# Mutating an antibody Fv against a bacterial DUF952 domain-containing protein

The target, a bacterial DUF952 domain-containing protein: MSTIYKICPASAWREAERQGAFRGSADDKLDGFIHFSTASQVAGTVAKHFAGQTGLFLIAVDAEALGPALKWERSRGGELFPHLYGELDTGAVTEILDLRARSDGSHDIPELAS

The starting Fv, with heavy and light chains each numbered sequentially: VH: QVQLQESGPGLVKPSETLSLTCTVSGFSISRIFIHWVRQAPGKGLEWLGVIYAFESKFYNTPFTSRLTISVDTSKNQFSLKLSSVTAADTAVYYCARLKNGGLGHWGQGTLVTVSS VL: EIVLTQSPDFQSVTPKEKVTITCRASQSVKIYLHWYQQKPDQSPKLLIKHASTLLSGIPSRFSGSGSGTDFTLTINSLEAEDAATYYCQQRKSMPTTFGQGTKLEIK

Here is the predicted structure of the unmutated complex.
Amino acid sequence: MSTIYKICPASAWREAERQGAFRGSADDKLDGFIHFSTASQVAGTVAKHFAGQTGLFLIAVDAEALGPALKWERSRGGELFPHLYGELDTGAVTEILDLRARSDGSHDIPELAS
Amino acid sequence: QVQLQESGPGLVKPSETLSLTCTVSGFSISRIFIHWVRQAPGKGLEWLGVIYAFESKFYNTPFTSRLTISVDTSKNQFSLKLSSVTAADTAVYYCARLKNGGLGHWGQGTLVTVSS
Amino acid sequence: EIVLTQSPDFQSVTPKEKVTITCRASQSVKIYLHWYQQKPDQSPKLLIKHASTLLSGIPSRFSGSGSGTDFTLTINSLEAEDAATYYCQQRKSMPTTFGQGTKLEIK
Repeated sequence: MSTIYKICPASAWREAERQGAFRGSADDKLDGFIHFSTASQVAGTVAKHFAGQTGLFLIAVDAEALGPALKWERSRGGELFPHLYGELDTGAVTEILDLRARSDGSHDIPELAS
Repeated sequence: QVQLQESGPGLVKPSETLSLTCTVSGFSISRIFIHWVRQAPGKGLEWLGVIYAFESKFYNTPFTSRLTISVDTSKNQFSLKLSSVTAADTAVYYCARLKNGGLGHWGQGTLVTVSS
Repeated sequence: EIVLTQSPDFQSVTPKEKVTITCRASQSVKIYLHWYQQKPDQSPKLLIKHASTLLSGIPSRFSGSGSGTDFTLTINSLEAEDAATYYCQQRKSMPTTFGQGTKLEIK
């Protein structure tokens, strides 16, 4: 059992809860799949893509709950990243955490399950 | 460890407002979302609602006119108010958080009796 | 709203017996169905998430199965401490709902 994480704005998650599914960020839609991170990948993803942003959630999901639509694909650096080819049902979520921004634009990342 | 503890008045008169708090310790309240569930004596579990960060709320349909759920992050407390109570609102009230895919972490519950 | 109907409401059981409890949803909840155990004067305890995944620390005699609308909780070789009320819960759509409960008593 492995936990993977989606970082998204709180407002986007509220809309997903209303609808029963998260359909992806603008970048996810452009790429054709929802981007996730493992526990060890979260810090890098946050630093690279979310610096300075406030109002973010960490959405924890059991990878096994997503079925065959979840694929582990290499980035150009050779590291495998979890990609979901489909919607994320909000019922698949195991935990939701606030990803709090610091004054310098970095984020206070909580202890994460792997 | 996150700990959840409900507290409330024990006894409320009909037509008045039931007020409860859920105190969170061991974790910042802004990082968790609290569900409220109640159980009438000898009966099953009834989900009341949930509060997300930034005052986003979802209430179970029968309670939308009477229920208010709120959060005070400075006190690490969630609150529940249920107005215009009747004997049917007598129950043990629980706060719980999403953990392990379900309501994986519960407070011990607090009994509220609605009686003259 | 998704209604969950459990069967049976009540069952008198003998230790070492295999016990089966069912939960039927009024519409598909996919795998987003959870099982709870509640002993007298205690808070509910999550046993199984997502239909079939047993939580850490839960005895292996418990198992869950099903998807869509029909779900089963099984206790293989019942023990006396398993006398409790069992609830299913769906988290497919808001509002989340519980079944009415199944009470197991030891004969």

All structures here were modelled, and each effect on binding was predicted by scoring those models rather than measured.

## Step 1: heavy Ser56Thr

Heavy Ser56Thr, in CDR-H2, was predicted to be beneficial and became the current lead. The serine had hydrogen-bonded to target Arg14 and rested against it, whereas threonine kept only the packing in this model. Its extra methyl group may have suited the aliphatic stem of the arginine, but the contacts alone did not explain the gain.

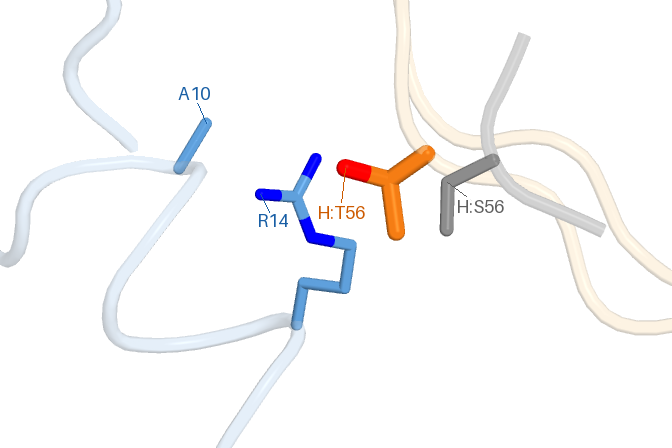
Heavy Ser56Thr near target Ala10 and Arg14, with the old side chain in gray, the new one in orange and target residues in blue. These views use one predicted model apiece and draw its polar contacts as dashes; only those that persist from model to model count as bonds in the text.

## Step 2: heavy Phe33Ile

Heavy Phe33Ile, in CDR-H1, scored far below the current lead. The phenyl ring had spread across target Phe57, Ile96, Leu97 and Asp98, while isoleucine reached only Ile96. Heavy Leu98 also lost contact with target Thr94. Hydrophobicity alone was apparently not enough for a patch this broad, so phenylalanine stayed.

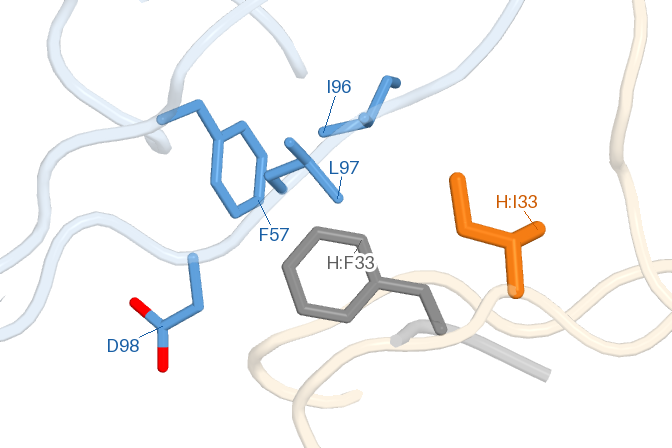
Heavy Phe33Ile with target Phe57, Ile96, Leu97 and Asp98.

## Step 3: heavy Leu98Ile

With heavy Leu98Ile, in CDR-H3, the modelled interaction got much weaker, and the mutation was dropped. Leucine had lain along a target strand at Thr94, Glu95 and Ile96. Isoleucine held only Thr94, and the neighbouring salt bridge from heavy Arg97 to target Glu95 disappeared. Because the two residues are isomers, shape was the likely cause: isoleucine branches closer to the backbone and carries less bulk at its tip.

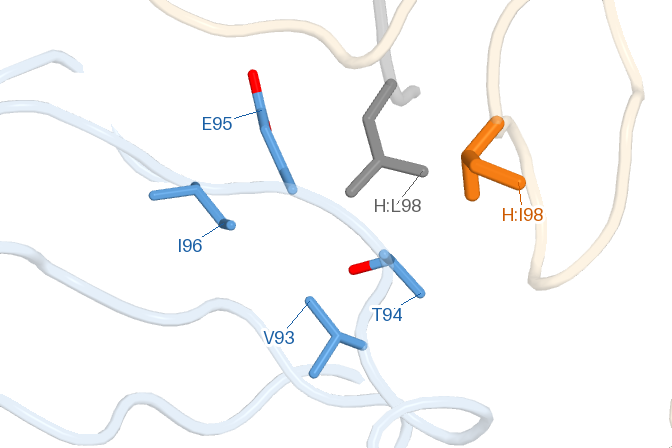
Heavy Leu98Ile beside target Val93, Thr94, Glu95 and Ile96.

## Step 4: light Arg91Tyr

Light Arg91Tyr, in CDR-L3, was predicted to be severely damaging. Arginine had donated a hydrogen bond to the backbone of target Val93, but tyrosine merely grazed target Gly91. The salt bridge between light Lys49 and target Asp62 went too. A rigid ring probably could not follow the flexible arginine to the backbone carbonyl, and arginine was retained.

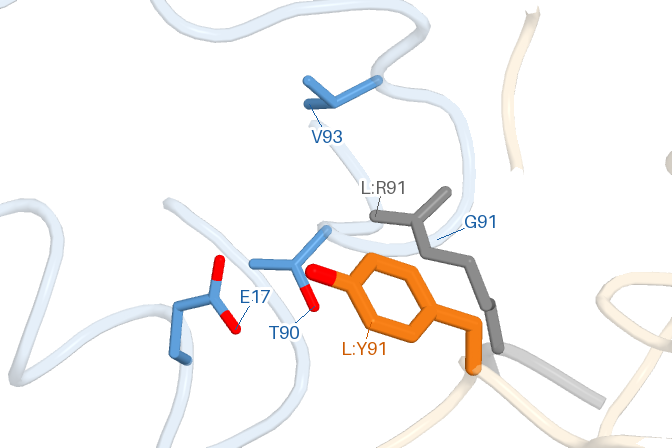
Light Arg91Tyr with target Glu17, Thr90, Gly91 and Val93.

## Step 5: heavy Ala53Pro

Heavy Ala53Pro, in CDR-H2, was predicted to be neutral and was not carried forward. Alanine had only brushed target Phe57. Proline settled against both Phe57 and target Asp98, and heavy Phe54 also gained contact with Phe57. The contacts did not show why this added packing brought no benefit.

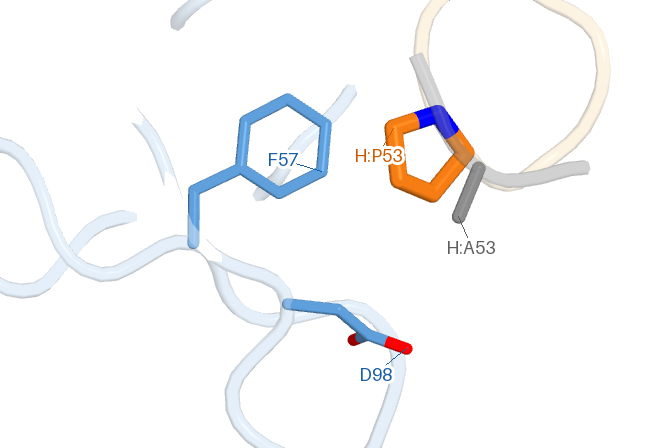
Heavy Ala53Pro next to target Phe57 and Asp98.

## Step 6: heavy Gly101His

Heavy Gly101His, in CDR-H3, was inferior to the current lead by the score. Glycine had formed a main-chain hydrogen bond with the backbone of target Thr94. Histidine instead bonded to the backbone of target Ala92 and leaned on Ala92 and Thr94. Nearby, heavy Arg97 lost its salt bridge to target Glu95, and heavy Leu98 came off target Thr94. Making room for a side chain seemed to disturb the fit of the loop, so glycine remained.

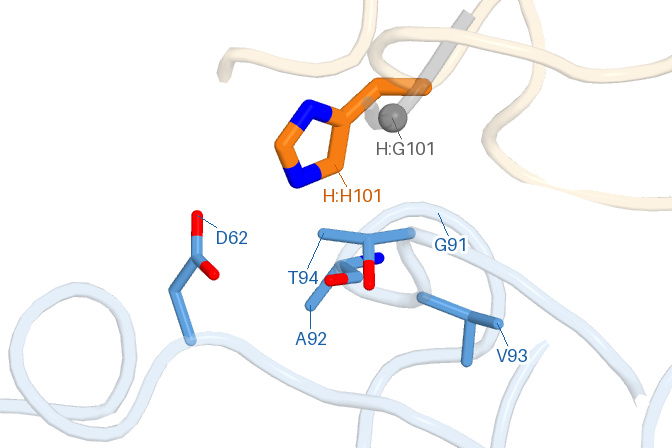
Heavy Gly101His with target Asp62 and the stretch from Gly91 to Thr94.

## Step 7: light Tyr32Glu

Light Tyr32Glu, in CDR-L1, was predicted to be strongly deleterious and was discarded. Tyrosine had covered target Asp89, Gly91 and Ala92 and hydrogen-bonded to Asp89. The mutant could not be placed reliably on the target, leaving its contacts unknown. Loss of the ring was a plausible cause, perhaps compounded by a negative charge near the aspartate.

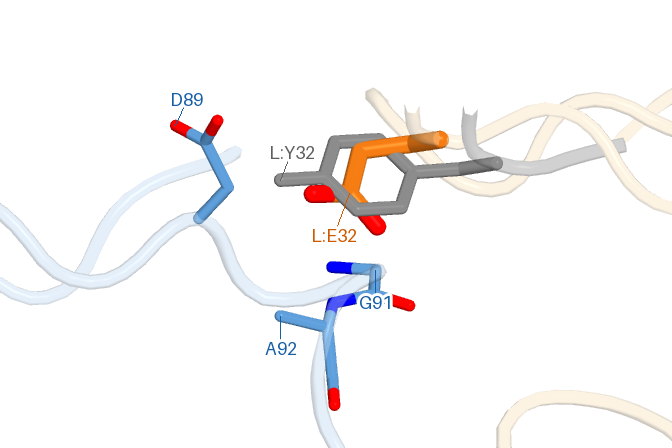
Light Tyr32Glu with target Asp89, Gly91 and Ala92.

## Step 8: heavy Leu98Val

Heavy Leu98Val scored far below the current lead and was not kept. Where leucine had spanned target Thr94 through Ile96, valine made only glancing contact with target Val93 and Thr94. Light Arg91 also lost its hydrogen bond to the target Val93 backbone. Like isoleucine, valine branches at the beta carbon, which supported the idea that this position needed bulk farther from the main chain.

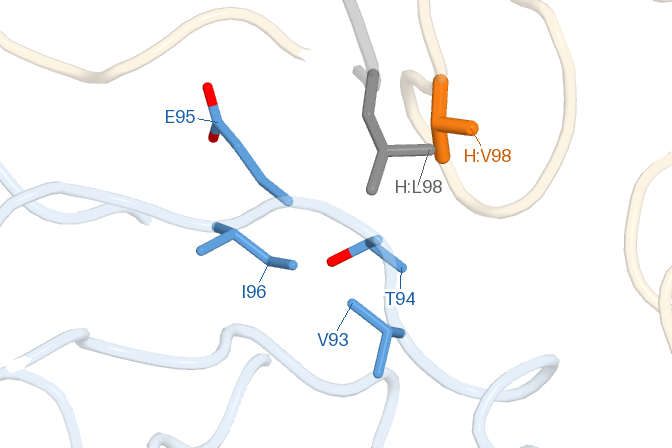
Heavy Leu98Val alongside target Val93 through Ile96.

## Step 9: light Tyr32Arg

The modelled interaction got much weaker with light Tyr32Arg, so the current lead stood. No trustworthy arrangement of the complex emerged to compare with the tyrosine's contacts at target Asp89, Gly91 and Ala92. Arginine could in principle pair with the aspartate, yet both charges had now fared badly here. That suggested the flat ring mattered more than charge.

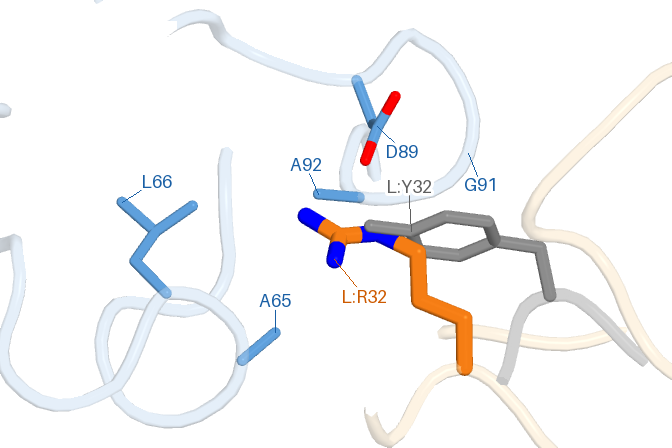
Light Tyr32Arg with target Ala65, Leu66, Asp89, Gly91 and Ala92.

## Step 10: light Lys30His

Light Lys30His, in CDR-L1, was predicted to be deleterious. Lysine had formed a salt bridge with target Asp89, while histidine found no consistent partner. Being shorter and mostly uncharged at neutral pH, histidine was presumably a poor substitute in that ion pair. Lysine was kept.

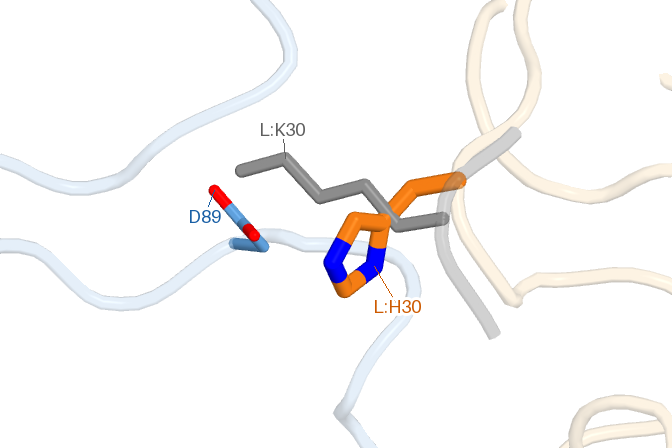
Light Lys30His and target Asp89.

## Step 11: light Tyr32Pro

Light Tyr32Pro was far inferior by the score and was set aside. Proline still met target Asp89 and Gly91, but gave up the packing on target Ala92 and the hydrogen bond to Asp89. The links from light Lys30 to target Asp89 and from light Arg91 to target Val93 vanished as well. The aromatic ring may have helped position those neighbours, although proline could also have distorted the loop.

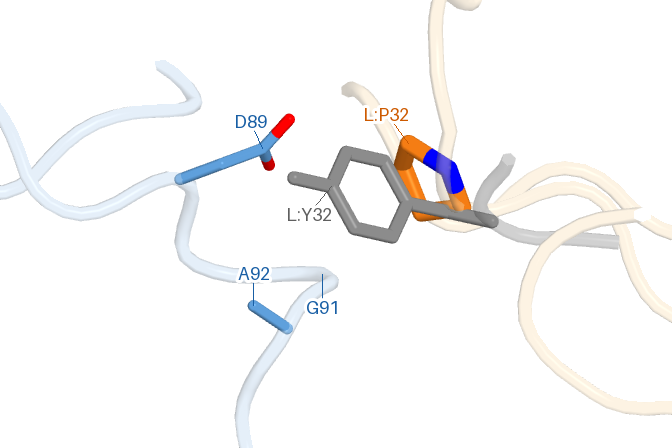
Light Tyr32Pro beside target Asp89, Gly91 and Ala92.

## Step 12: heavy Arg31Ser

Heavy Arg31Ser, in CDR-H1, was predicted to be tolerated, with no real gain, and arginine stayed. In the current lead, it had sat close to the like-charged target Arg100. Serine removed that pairing but only skimmed target Ile96, Leu97 and Asp98. Either the repulsion was small, or relieving it was offset by losing the longer side chain.

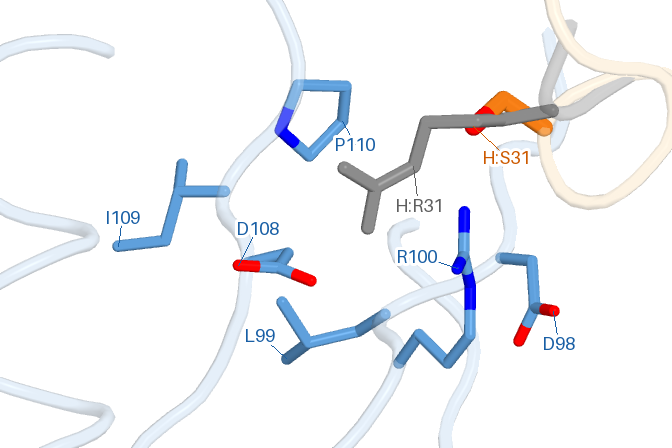
Heavy Arg31Ser with target Asp98 through Arg100 and Asp108 through Pro110.

## Step 13: heavy Leu98Tyr

Heavy Leu98Tyr scored below the current lead, so leucine stayed again. Tyrosine kept the contact with target Thr94 but not those with Glu95 and Ile96. It hydrogen-bonded to the backbone of target Val93, while light Arg91 lost its own bond there and paired with target Glu17. The new bond thus looked like an exchange, which may have been too little to repay the lost packing. The penalty was smaller than for isoleucine or valine.

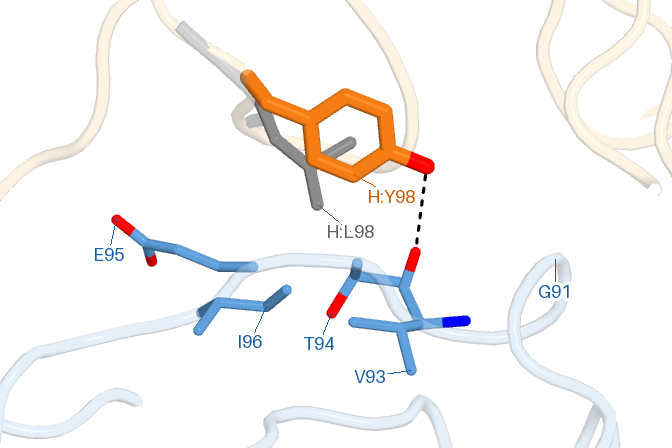
Heavy Leu98Tyr with target Gly91 and Val93 through Ile96.

## Step 14: heavy Lys99Tyr

Heavy Lys99Tyr, in CDR-H3, scored about level with the current lead and was not adopted. A salt bridge to target Glu95 gave way to packing against the same residue, and heavy Ser30 gained a hydrogen bond to target Arg100. This ion pair appeared replaceable, perhaps because heavy Arg97 already supplied the glutamate with a positive partner.

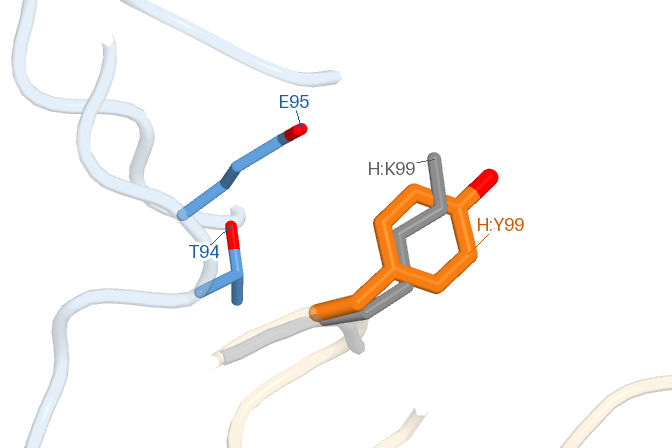
Heavy Lys99Tyr near target Thr94 and Glu95.

## Step 15: light Thr53Ile

Light Thr53Ile, in CDR-L2, was predicted to be advantageous and joined heavy Ser56Thr in the current lead. Threonine had made no persistent contact, whereas isoleucine lightly touched target Met1. Elsewhere, heavy Arg31 no longer sat close to target Arg100. A little hydrophobic contact and less repulsion might both have helped, though such small changes gave only a tentative explanation.

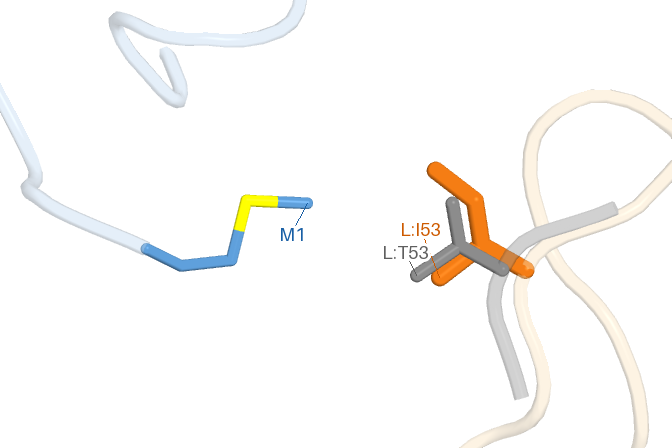
Light Thr53Ile and target Met1.

## Step 16: heavy Ser28Asp, heavy Ile32Ser and light Tyr32Phe

Together, heavy Ser28Asp, heavy Ile32Ser and light Tyr32Phe were superior to the current lead by the score, and all were kept. Neither heavy position, both in CDR-H1, made a consistent target contact before or after. Light Phe32 covered target Asp89, Gly91 and Ala92 as tyrosine had, without the hydrogen bond, suggesting that the hydroxyl was dispensable in this setting.

The Fv also shifted on the target. Heavy Arg31 came to lie against target Glu95 and Leu97 and bonded to the backbone of target Glu111. In exchange, heavy Phe33 left target Phe57, heavy Phe58 left target Arg14, and heavy Arg97 lost its salt bridge to target Glu95. Since the mutations arrived together, none could be credited individually.

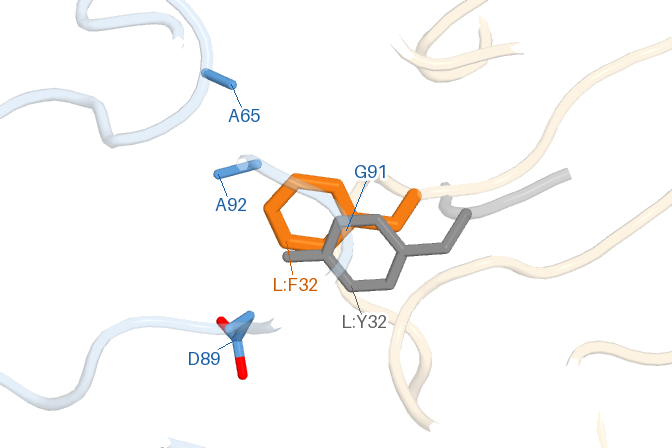
Light Tyr32Phe with target Ala65, Asp89, Gly91 and Ala92.

## The final design

The design from step 16 was the best overall and scored far above the start. It carried heavy Ser28Asp, Ile32Ser and Ser56Thr, with light Tyr32Phe and Thr53Ile.

Its sequence: VH: QVQLQESGPGLVKPSETLSLTCTVSGFDISRSFIHWVRQAPGKGLEWLGVIYAFETKFYNTPFTSRLTISVDTSKNQFSLKLSSVTAADTAVYYCARLKNGGLGHWGQGTLVTVSS VL: EIVLTQSPDFQSVTPKEKVTITCRASQSVKIFLHWYQQKPDQSPKLLIKHASILLSGIPSRFSGSGSGTDFTLTINSLEAEDAATYYCQQRKSMPTTFGQGTKLEIK

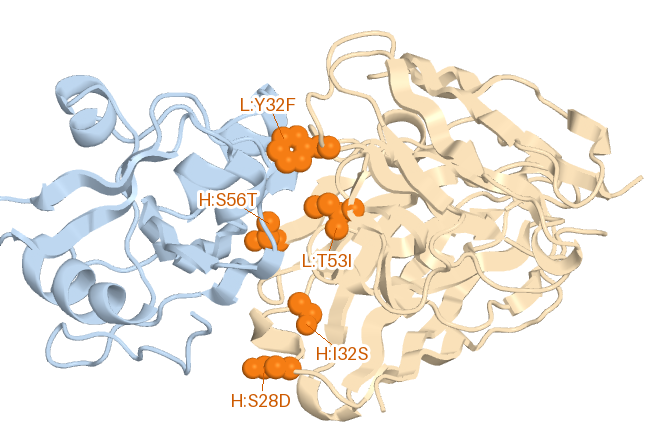
The whole final complex, with the target in pale blue, the binder in pale orange and side chains that differ from the start as orange spheres.

## What this target wanted from a binder

The predictions favored a close fit along the target stretch from Asp89 to Ile96. On the light chain, that meant an aromatic ring at position 32 over target Asp89, Gly91 and Ala92, a lysine at 30 to pair with target Asp89, and an arginine at 91 to reach the target backbone. In the final model, that arginine bonded to target Thr90, Gly91 and Val93.

On the heavy chain, they favored a broad phenylalanine at 33 and a leucine at 98 against the target strand, with glycine at 101 and threonine at 56, the latter beside target Arg14. Heavy Tyr52 also contacted target Trp13, Glu17, Phe57 and Ile96 in the final model, but its importance was never tested. Heavy positions 31, 53 and 99 each tolerated the one substitution tried, and isoleucine was preferred to threonine at light 53.

The predictions argued against charge or proline at light 32, histidine at light 30 or heavy 101, tyrosine at light 91 or heavy 98, and beta-branched replacements at heavy 33 or 98. Even conservative-looking hydrophobic swaps were costly when they changed the shape presented to the target strand.